# Reworking a minibinder against a Pseudomonas DUF4178 domain-containing protein

Target, from the DUF4178 domain-containing protein: METLKKKRVVKENNGQVVVEGRKIPVLNIPAVQGVINGRLKIDDGDNVDIEFRGNSEREELYFYWLREPHYFFLLAKKEDPHTELAFWGDELKVGSHQIGWGANEVQAEFFRHGSTGYPQSESRGSLTVLFITEEGGFDVIEGHFSFNYIDYSEEKPRDVVFSCPTFRLRVPK

Starting binder, 77 residues: HELTSEEWEKLHQKRLAKKLRELVPILKKIAETEAAKDIYENLKEEEPQFDNMSSPVLMYLVKLAEQIKRKHDAAQQ

Here is the predicted structure of the unmutated complex.
């Protein structure tokens, strides 16, 4: 492995650190276009709608995948309050994917400052991809998901459900 | 909560960078495929820059390293 160029030392226009022979193309994970129409429910409380949107005004969605090893990563993130939703696993394909802690299951995390604690427990549920449609140099992924976990961040454990009746992501091939 | 969103984000980034540093030596021990070895070597090379990476990039790398570890741990059973 040759010597790394440090991002701050170079002060290049894009701020990237380039590693010769790099097999991880993701020192910059791209923001993507799309929408996740999420809904948070804690115990028997009211549903709270939480929308994440990727466009030129709101860069709240990030997605990338590798073919070797098989790996995908989806992050939805917004501020005020700080809110994060993440999924990762081997791959997304048309069909249903179990959410859990098994080696071949999709992993999911949710955090919203002021509402939940930071993730401490296993999430369980499902993520379904209904369609993957090619549009030029992009794949458009559409589907829905739901998962739940127990939030142990406070004295009384709370049941947290996060669900999304529709999502749509436009990701580079 | 007493922290601003910006202060929370800075702490979040620091926590992710620390976690990734902890995962690097673990990957060294368990990387068996060429792909996993390449990932270890690239992360080792980038380690001085972890504090300069954005939280989305750090989270992506942490989850990738954790996925490799999870697959390895499952294969030991």
């Amino acid at each position: 492995m040759e010597t790394l160029k440090k991002k701050r030392v170079v002060k290049e226009n894009n701020g990237q650190v380039v590693v010769e022979g790099r097999k991880i193309p993701v020192l910059n994970i791209p923001a993507v276009q799309g929408v996740i129409n999420g809904r948070l429910k804690i115990d028997d409380g009211d549903n709270v709608d939480i929308e994440f949107r990727g466009n030129s005004e709101r860069e709240e969605l990030y997605f990338y995948w590798l073919r070797e090893p098989h790996y995908f990563f989806l992050l939805a993130k917004k501020e005020d309050p700080h809110t994060e939703l993440a999924f990762w696993g081997d791959e997304l394909k048309v069909g249903s994917h179990q959410i859990g802690w098994g080696a071949n299951e999709v992993q999911a995390e949710f955090f919203r400052h002021g509402s939940t604690g930071y993730p401490q427990s296993e999430s369980r549920g499902s993520l379904t991809v209904l369609f993957i449609t090619e549009e030029g140099g992009f794949d458009v992924i559409e589907g829905h998901f739901s998962f739940n976990y127990i939030d142990y961040s406070e004295e009384k454990p709370r049941d947290v459900v996060f669900s999304c009746p529709t999502f749509r992501l436009r990701v580079p091939k | 909560h007493e922290l601003t969103s910006e202060e929370w984000e800075k702490l979040h980034q620091k926590r992710l960078a620390k976690k990734l540093r902890e995962l690097v030596p673990i990957l060294k021990k368990i990387a068996e495929t060429e792909a996993a070895k390449d990932i270890y070597e690239n992360l080792k090379e980038e380690e001085p820059q972890f504090d300069n990476m954005s939280s989305p990039v750090l989270m992506y790398l942490v989850k990738l390293a954790e996925q490799i570890k999870r697959k390895h741990d499952a294969a030991q059973q």

The site spanned several target strands and their loops. Binder helix 3 lay across a largely aromatic patch formed by the target's Y62, Y64, L66, Y71, F73, L75 and W88. Helix 2 ran beside target residues K23 to L27 and P69, while helix 1 approached the target's K77, D80 and E84.

All structures and binding changes here were computed, and none was measured. Each design was made from the parent, meaning the best design up to that point, and replacements always refer to the binder.

## 1. W8→H

Honestly, W8→H looked like a step backward in predicted binding. In helix 1, W8 had rested against the target's H82, F111 and Y118, whereas histidine found no stable partner. The smaller, more polar ring probably could not cover that aromatic cluster. W8 was kept.

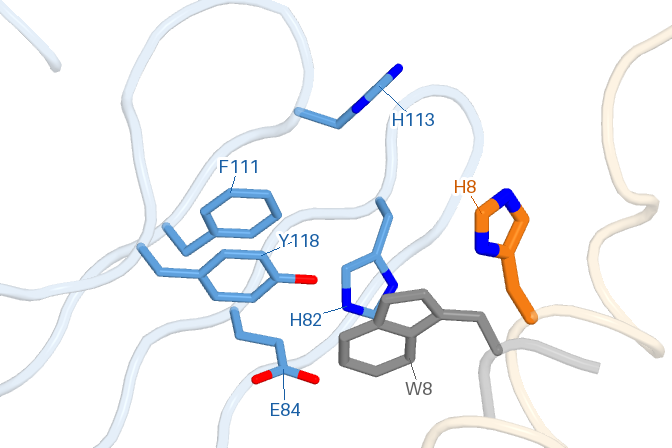
W8→H near target H82, F111 and Y118, with the old side chain gray, the new one orange and target residues blue. Throughout, dashed lines are the polar contacts of just the one model drawn; some don't hold up in repeat predictions, and the text doesn't count them.

## 2. I39→S

It seemed that I39→S left predicted affinity far lower. This helix 2 isoleucine had nestled against target I24 and P69, but serine only grazed I24, and the binder's Y60 lost its backbone hydrogen bond to target Y71. A small polar group likely left the hydrophobic spot underfilled. The parent stood.

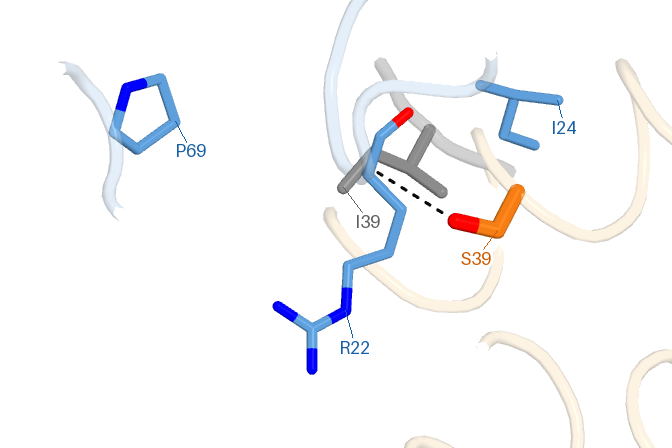
I39→S beside target R22, I24 and P69.

## 3. I39→W

The model estimated that I39→W greatly diminished binding. Tryptophan met target P25 instead of I24 and P69, and the binder shifted on the site. With both serine and tryptophan faring badly, the position appeared to need a medium-sized hydrophobic side chain, and I39 stayed.

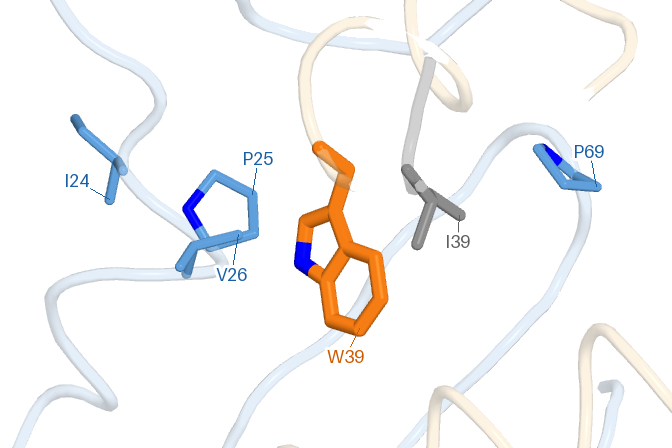
I39→W among target I24, P25 and P69.

## 4. Q49→E + R70→Y

Following Q49→E + R70→Y, the modelled complex showed severely impaired binding. Binder position 49 made no lasting contact either way. In helix 3, R70 had touched target A103 and Q107; tyrosine hydrogen-bonded to the backbone of W101, G102 and A103 but left Q107, and binder K71 lost its bond to target N104. The pair also made the binder more negative, perhaps unhelpful near target D90, though neither replacement could be blamed alone. Both were dropped.

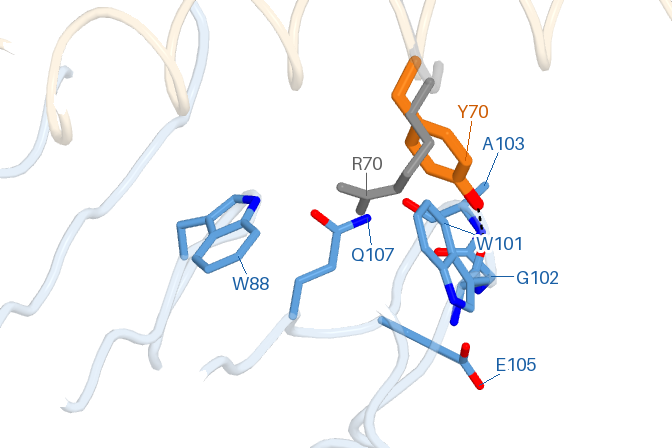
R70→Y by target W101, G102, A103 and Q107.

## 5. V57→N

The predicted affinity conferred by V57→N exceeded that of the parent. Valine, early in helix 3, had leaned on target L27 and N28. Asparagine kept those contacts and added hydrogen bonds to the target backbone from V26 to I29. An amide can both donate and accept hydrogen bonds, which probably suited this accessible stretch of main chain. This design became the parent.

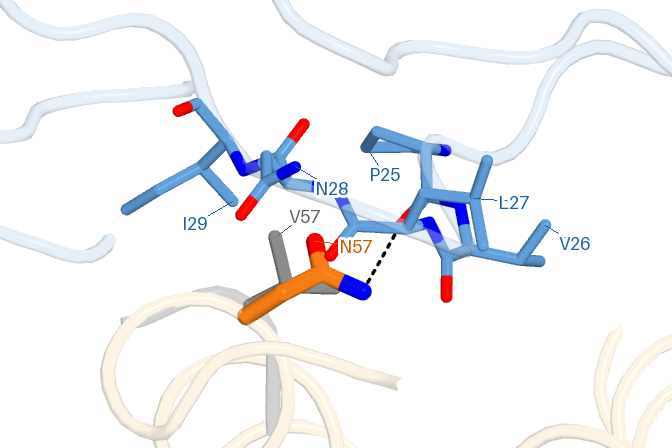
V57→N along target V26, L27, N28 and I29.

## 6. K63→L

A note on K63→L: it weakened predicted affinity. Leucine preserved this helix 3 position's packing against target F73 and W88 but could not form the salt bridge to E109. Lysine apparently did two jobs, with its hydrocarbon stem on the rings and its charged tip at the acid. K63 remained.

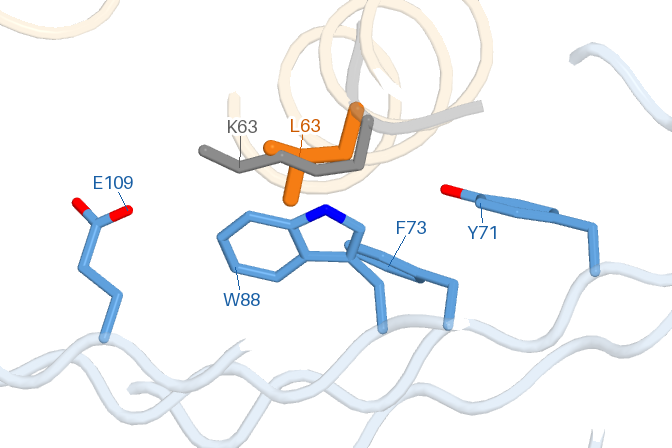
K63→L with target F73, W88 and E109.

## 7. Y60→W + K63→M

Frankly, Y60→W + K63→M looked like a setback in the predictions. In mid-helix 3, tryptophan retained tyrosine's packing on target I29, Y64, Y71 and F73 and reached L66 and the V26 backbone, but the backbone bond to Y71 disappeared. Methionine, like leucine, gave up the salt bridge to target E109. That loss may have been enough, leaving tryptophan's own effect uncertain. Neither was adopted.

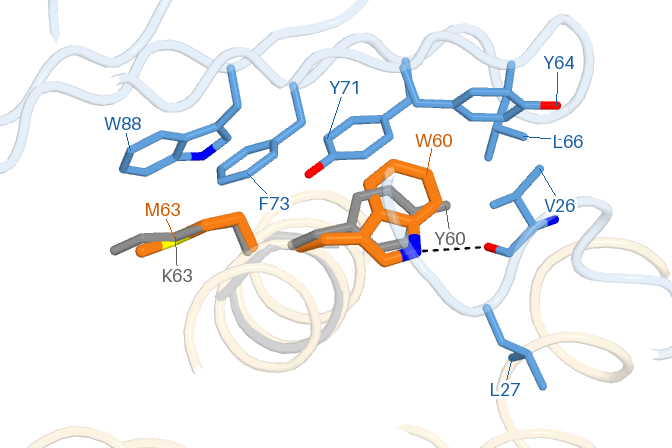
Y60→W + K63→M amid target V26, Y64, Y71, F73 and W88.

## 8. E45→S + L61→F

It appeared that E45→S + L61→F left computed affinity about where it was. Binder position 45, in helix 2, had no steady partner before or after. In helix 3, L61 had only brushed target V26, and phenylalanine settled against L27 without evident benefit. The parent was unchanged.

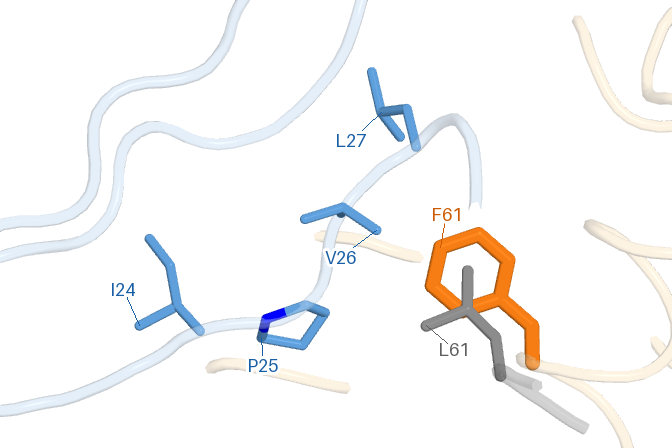
L61→F next to target V26 and L27.

## 9. L61→R

The model estimated that L61→R did not appreciably change binding. Arginine hydrogen-bonded to the backbone of target V26 and L27, but binder N57 lost its bond to L27, and binder R70 lost those to target G102 and A103. Gains and losses may have cancelled, and L61 stayed.

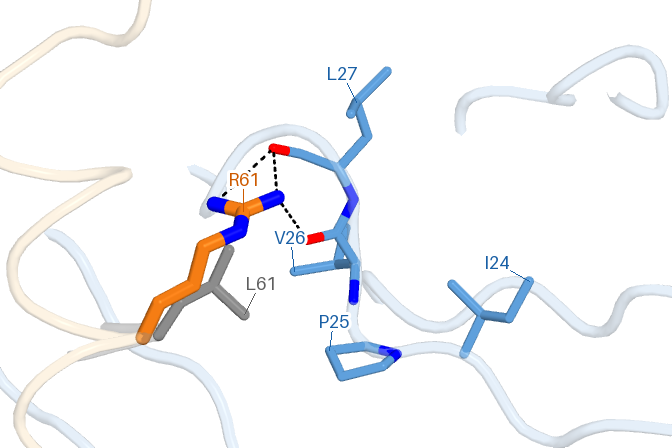
L61→R near target P25, V26 and L27.

## 10. N42→I + Y60→V

After N42→I + Y60→V, the complex showed impaired binding in the model. In helix 2, isoleucine kept asparagine's contact with target I24 and added V17 and V19. Valine kept the backbone bond to target Y71 but no longer packed against it, and binder P56, L64 and Q67 also lost packing. A short, branched residue probably seated helix 3 less well. The pair was discarded.

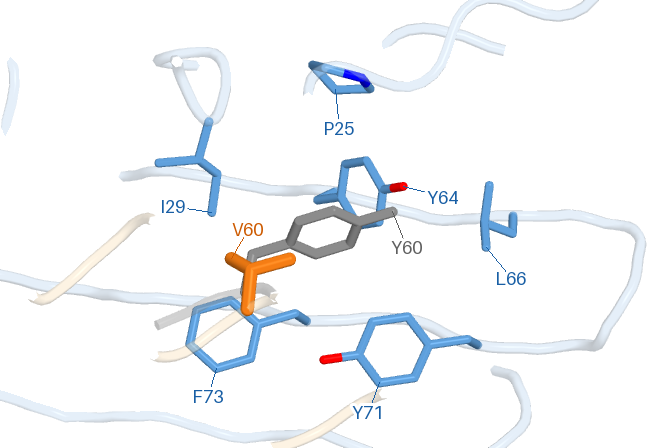
Y60→V facing target I29, Y64, Y71 and F73.

## 11. E41→K

The affinity expected from E41→K roughly equalled the parent's. Neither side chain at this helix 2 position engaged the target steadily, which likely explained why even a charge reversal mattered little. E41 was retained.

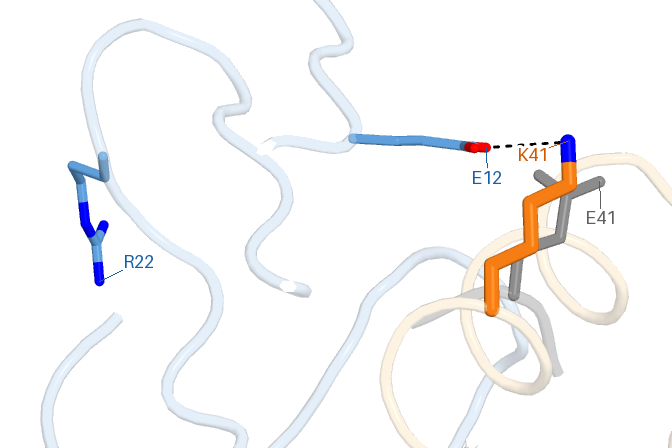
E41→K with target E12 and R22.

## 12. E9→Y

As for E9→Y, it sharply weakened predicted affinity. The helix 1 glutamate had formed a salt bridge with target K77, despite lying near the like-charged E79. Tyrosine engaged target E84 and F111 instead, while binder S5 lost its hydrogen bond to target D80. The salt bridge may have helped hold helix 1 in place. The parent stood.

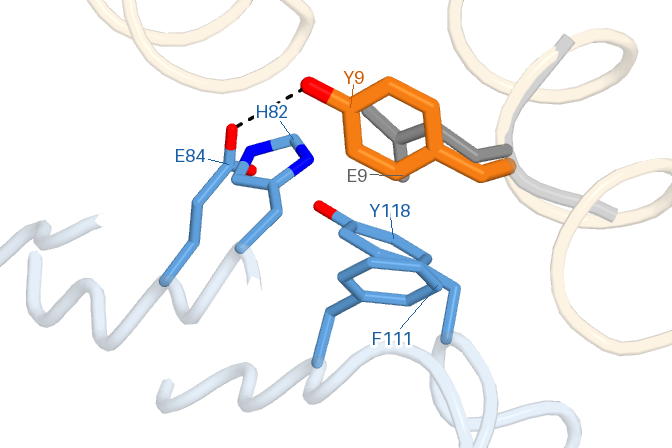
E9→Y near target E84 and F111, with the old binder laid onto the new pose.

## 13. Y60→M + Q67→H

Honestly, Y60→M + Q67→H looked like an improvement in predicted binding. Methionine kept all of tyrosine's contacts and added target N28. Farther along helix 3, histidine preserved glutamine's contacts with target Y71, G89 and D90, packed against D90 too, and hydrogen-bonded to the H70 backbone. Binder R70 gave up bonds to the target loop around A103. Methionine's flexibility, histidine's added bond or both could have helped. This design became the parent.

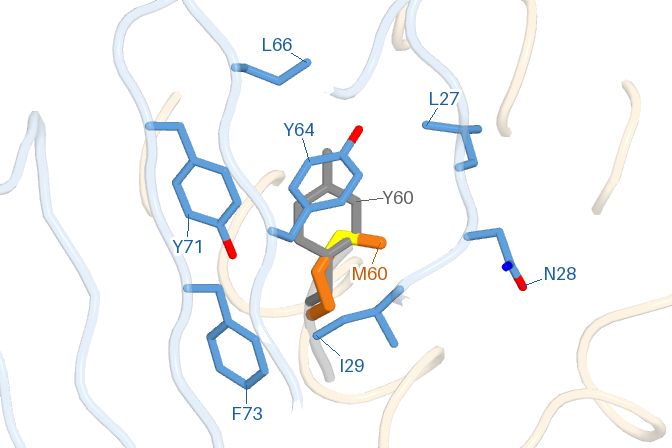
Y60→M among target N28, I29, Y64, Y71 and F73.

## 14. D38→Q

It seemed that D38→Q left modelled affinity about the same. The helix 2 aspartate had formed a salt bridge with target R22, and glutamine held no steady contact. That bridge was apparently dispensable, perhaps because binder E34 also paired with R22. D38 stayed.

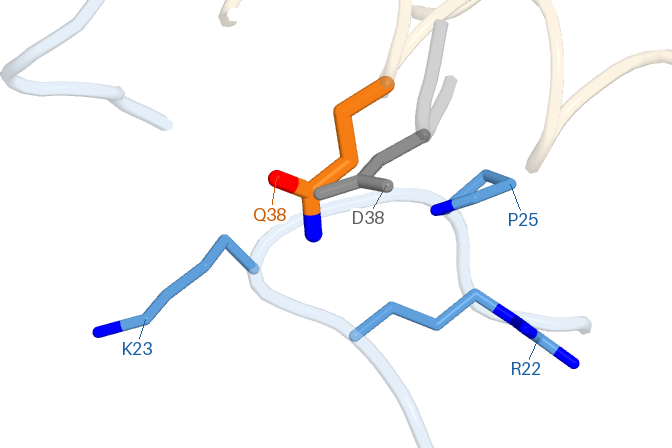
D38→Q beside target R22, K23 and P25.

## 15. L43→T + L61→Q

The model estimated that L43→T + L61→Q strongly diminished binding. Both leucines, from helices 2 and 3, had pressed on target L27. Threonine lost contact, glutamine bonded to the backbone of target P25 and V26, and the binder shifted. Since position 61 had tolerated arginine in an earlier parent, L43→T was the likelier cause, though it was never tested alone. Both leucines were kept.

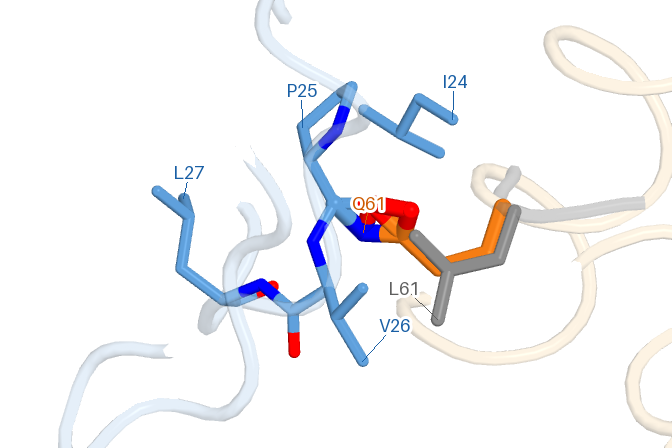
L61→Q by target P25, V26 and L27, with the old binder laid onto the new pose.

## 16. M60→I + R70→E

Following M60→I + R70→E, predicted binding was much impaired. Isoleucine lost packing against target N28 and Y71, echoing valine, which also branches close to the backbone. Glutamate hydrogen-bonded to target Q107 but gave up arginine's hold on W101, and put negative charge toward a region containing D90 and E109. Either replacement could have hurt, and neither was carried forward.

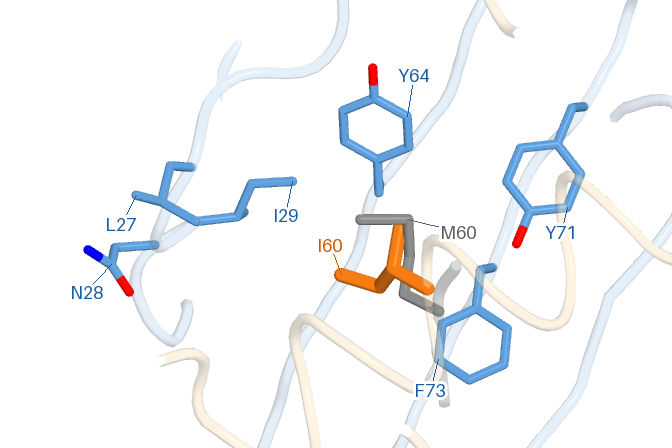
M60→I against target N28, I29, Y71 and F73.

## 17. E34→P + N42→I

The computed affinity conferred by E34→P + N42→I about matched the parent's. In helix 2, proline removed a salt bridge to target R22, while isoleucine kept the contact with target L27 and added I24. The effects may have been small or offsetting. The parent remained.

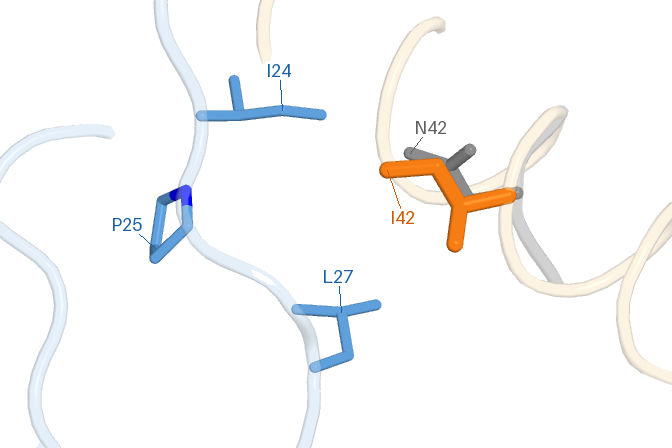
N42→I alongside target I24, P25 and L27.

## The final design and what the target wants

The best was design 13, carrying V57→N + Y60→M + Q67→H. Its predicted binding was far better than the starting binder's, and its interface was modelled with confidence.

Final binder: HELTSEEWEKLHQKRLAKKLRELVPILKKIAETEAAKDIYENLKEEEPQFDNMSSPNLMMLVKLAEHIKRKHDAAQQ

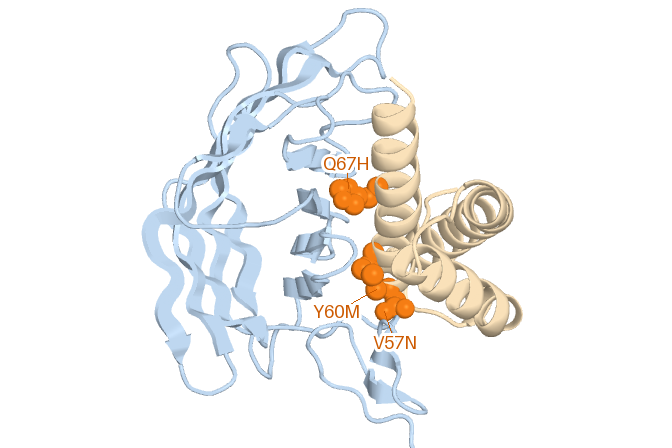
The final complex, with the target pale blue, the binder pale orange and side chains that differ from the start as orange spheres.

The predictions favored an interface built around binder helix 3: an amide at 57 to bond with the target backbone near L27, and lysine at 63 to span target F73, W88 and E109. Flexible methionine at 60, reaching target Y71, did best in combination with histidine at 67. On the flanking helices, they favored a large aromatic at 8, an acid at 9, a medium-sized hydrophobe at 39 and probably leucine at 43.

Binder positions 38, 41 and 61 tolerated the replacements that left the rest of these anchors intact, as did 34, 42 and 45 within pairs. The predictions argued against shrinking or enlarging 39 and against breaking the salt bridges to target K77 and E109. Less certainly, because the evidence came from paired replacements, they disfavored valine or isoleucine at 60 and giving up arginine at 70.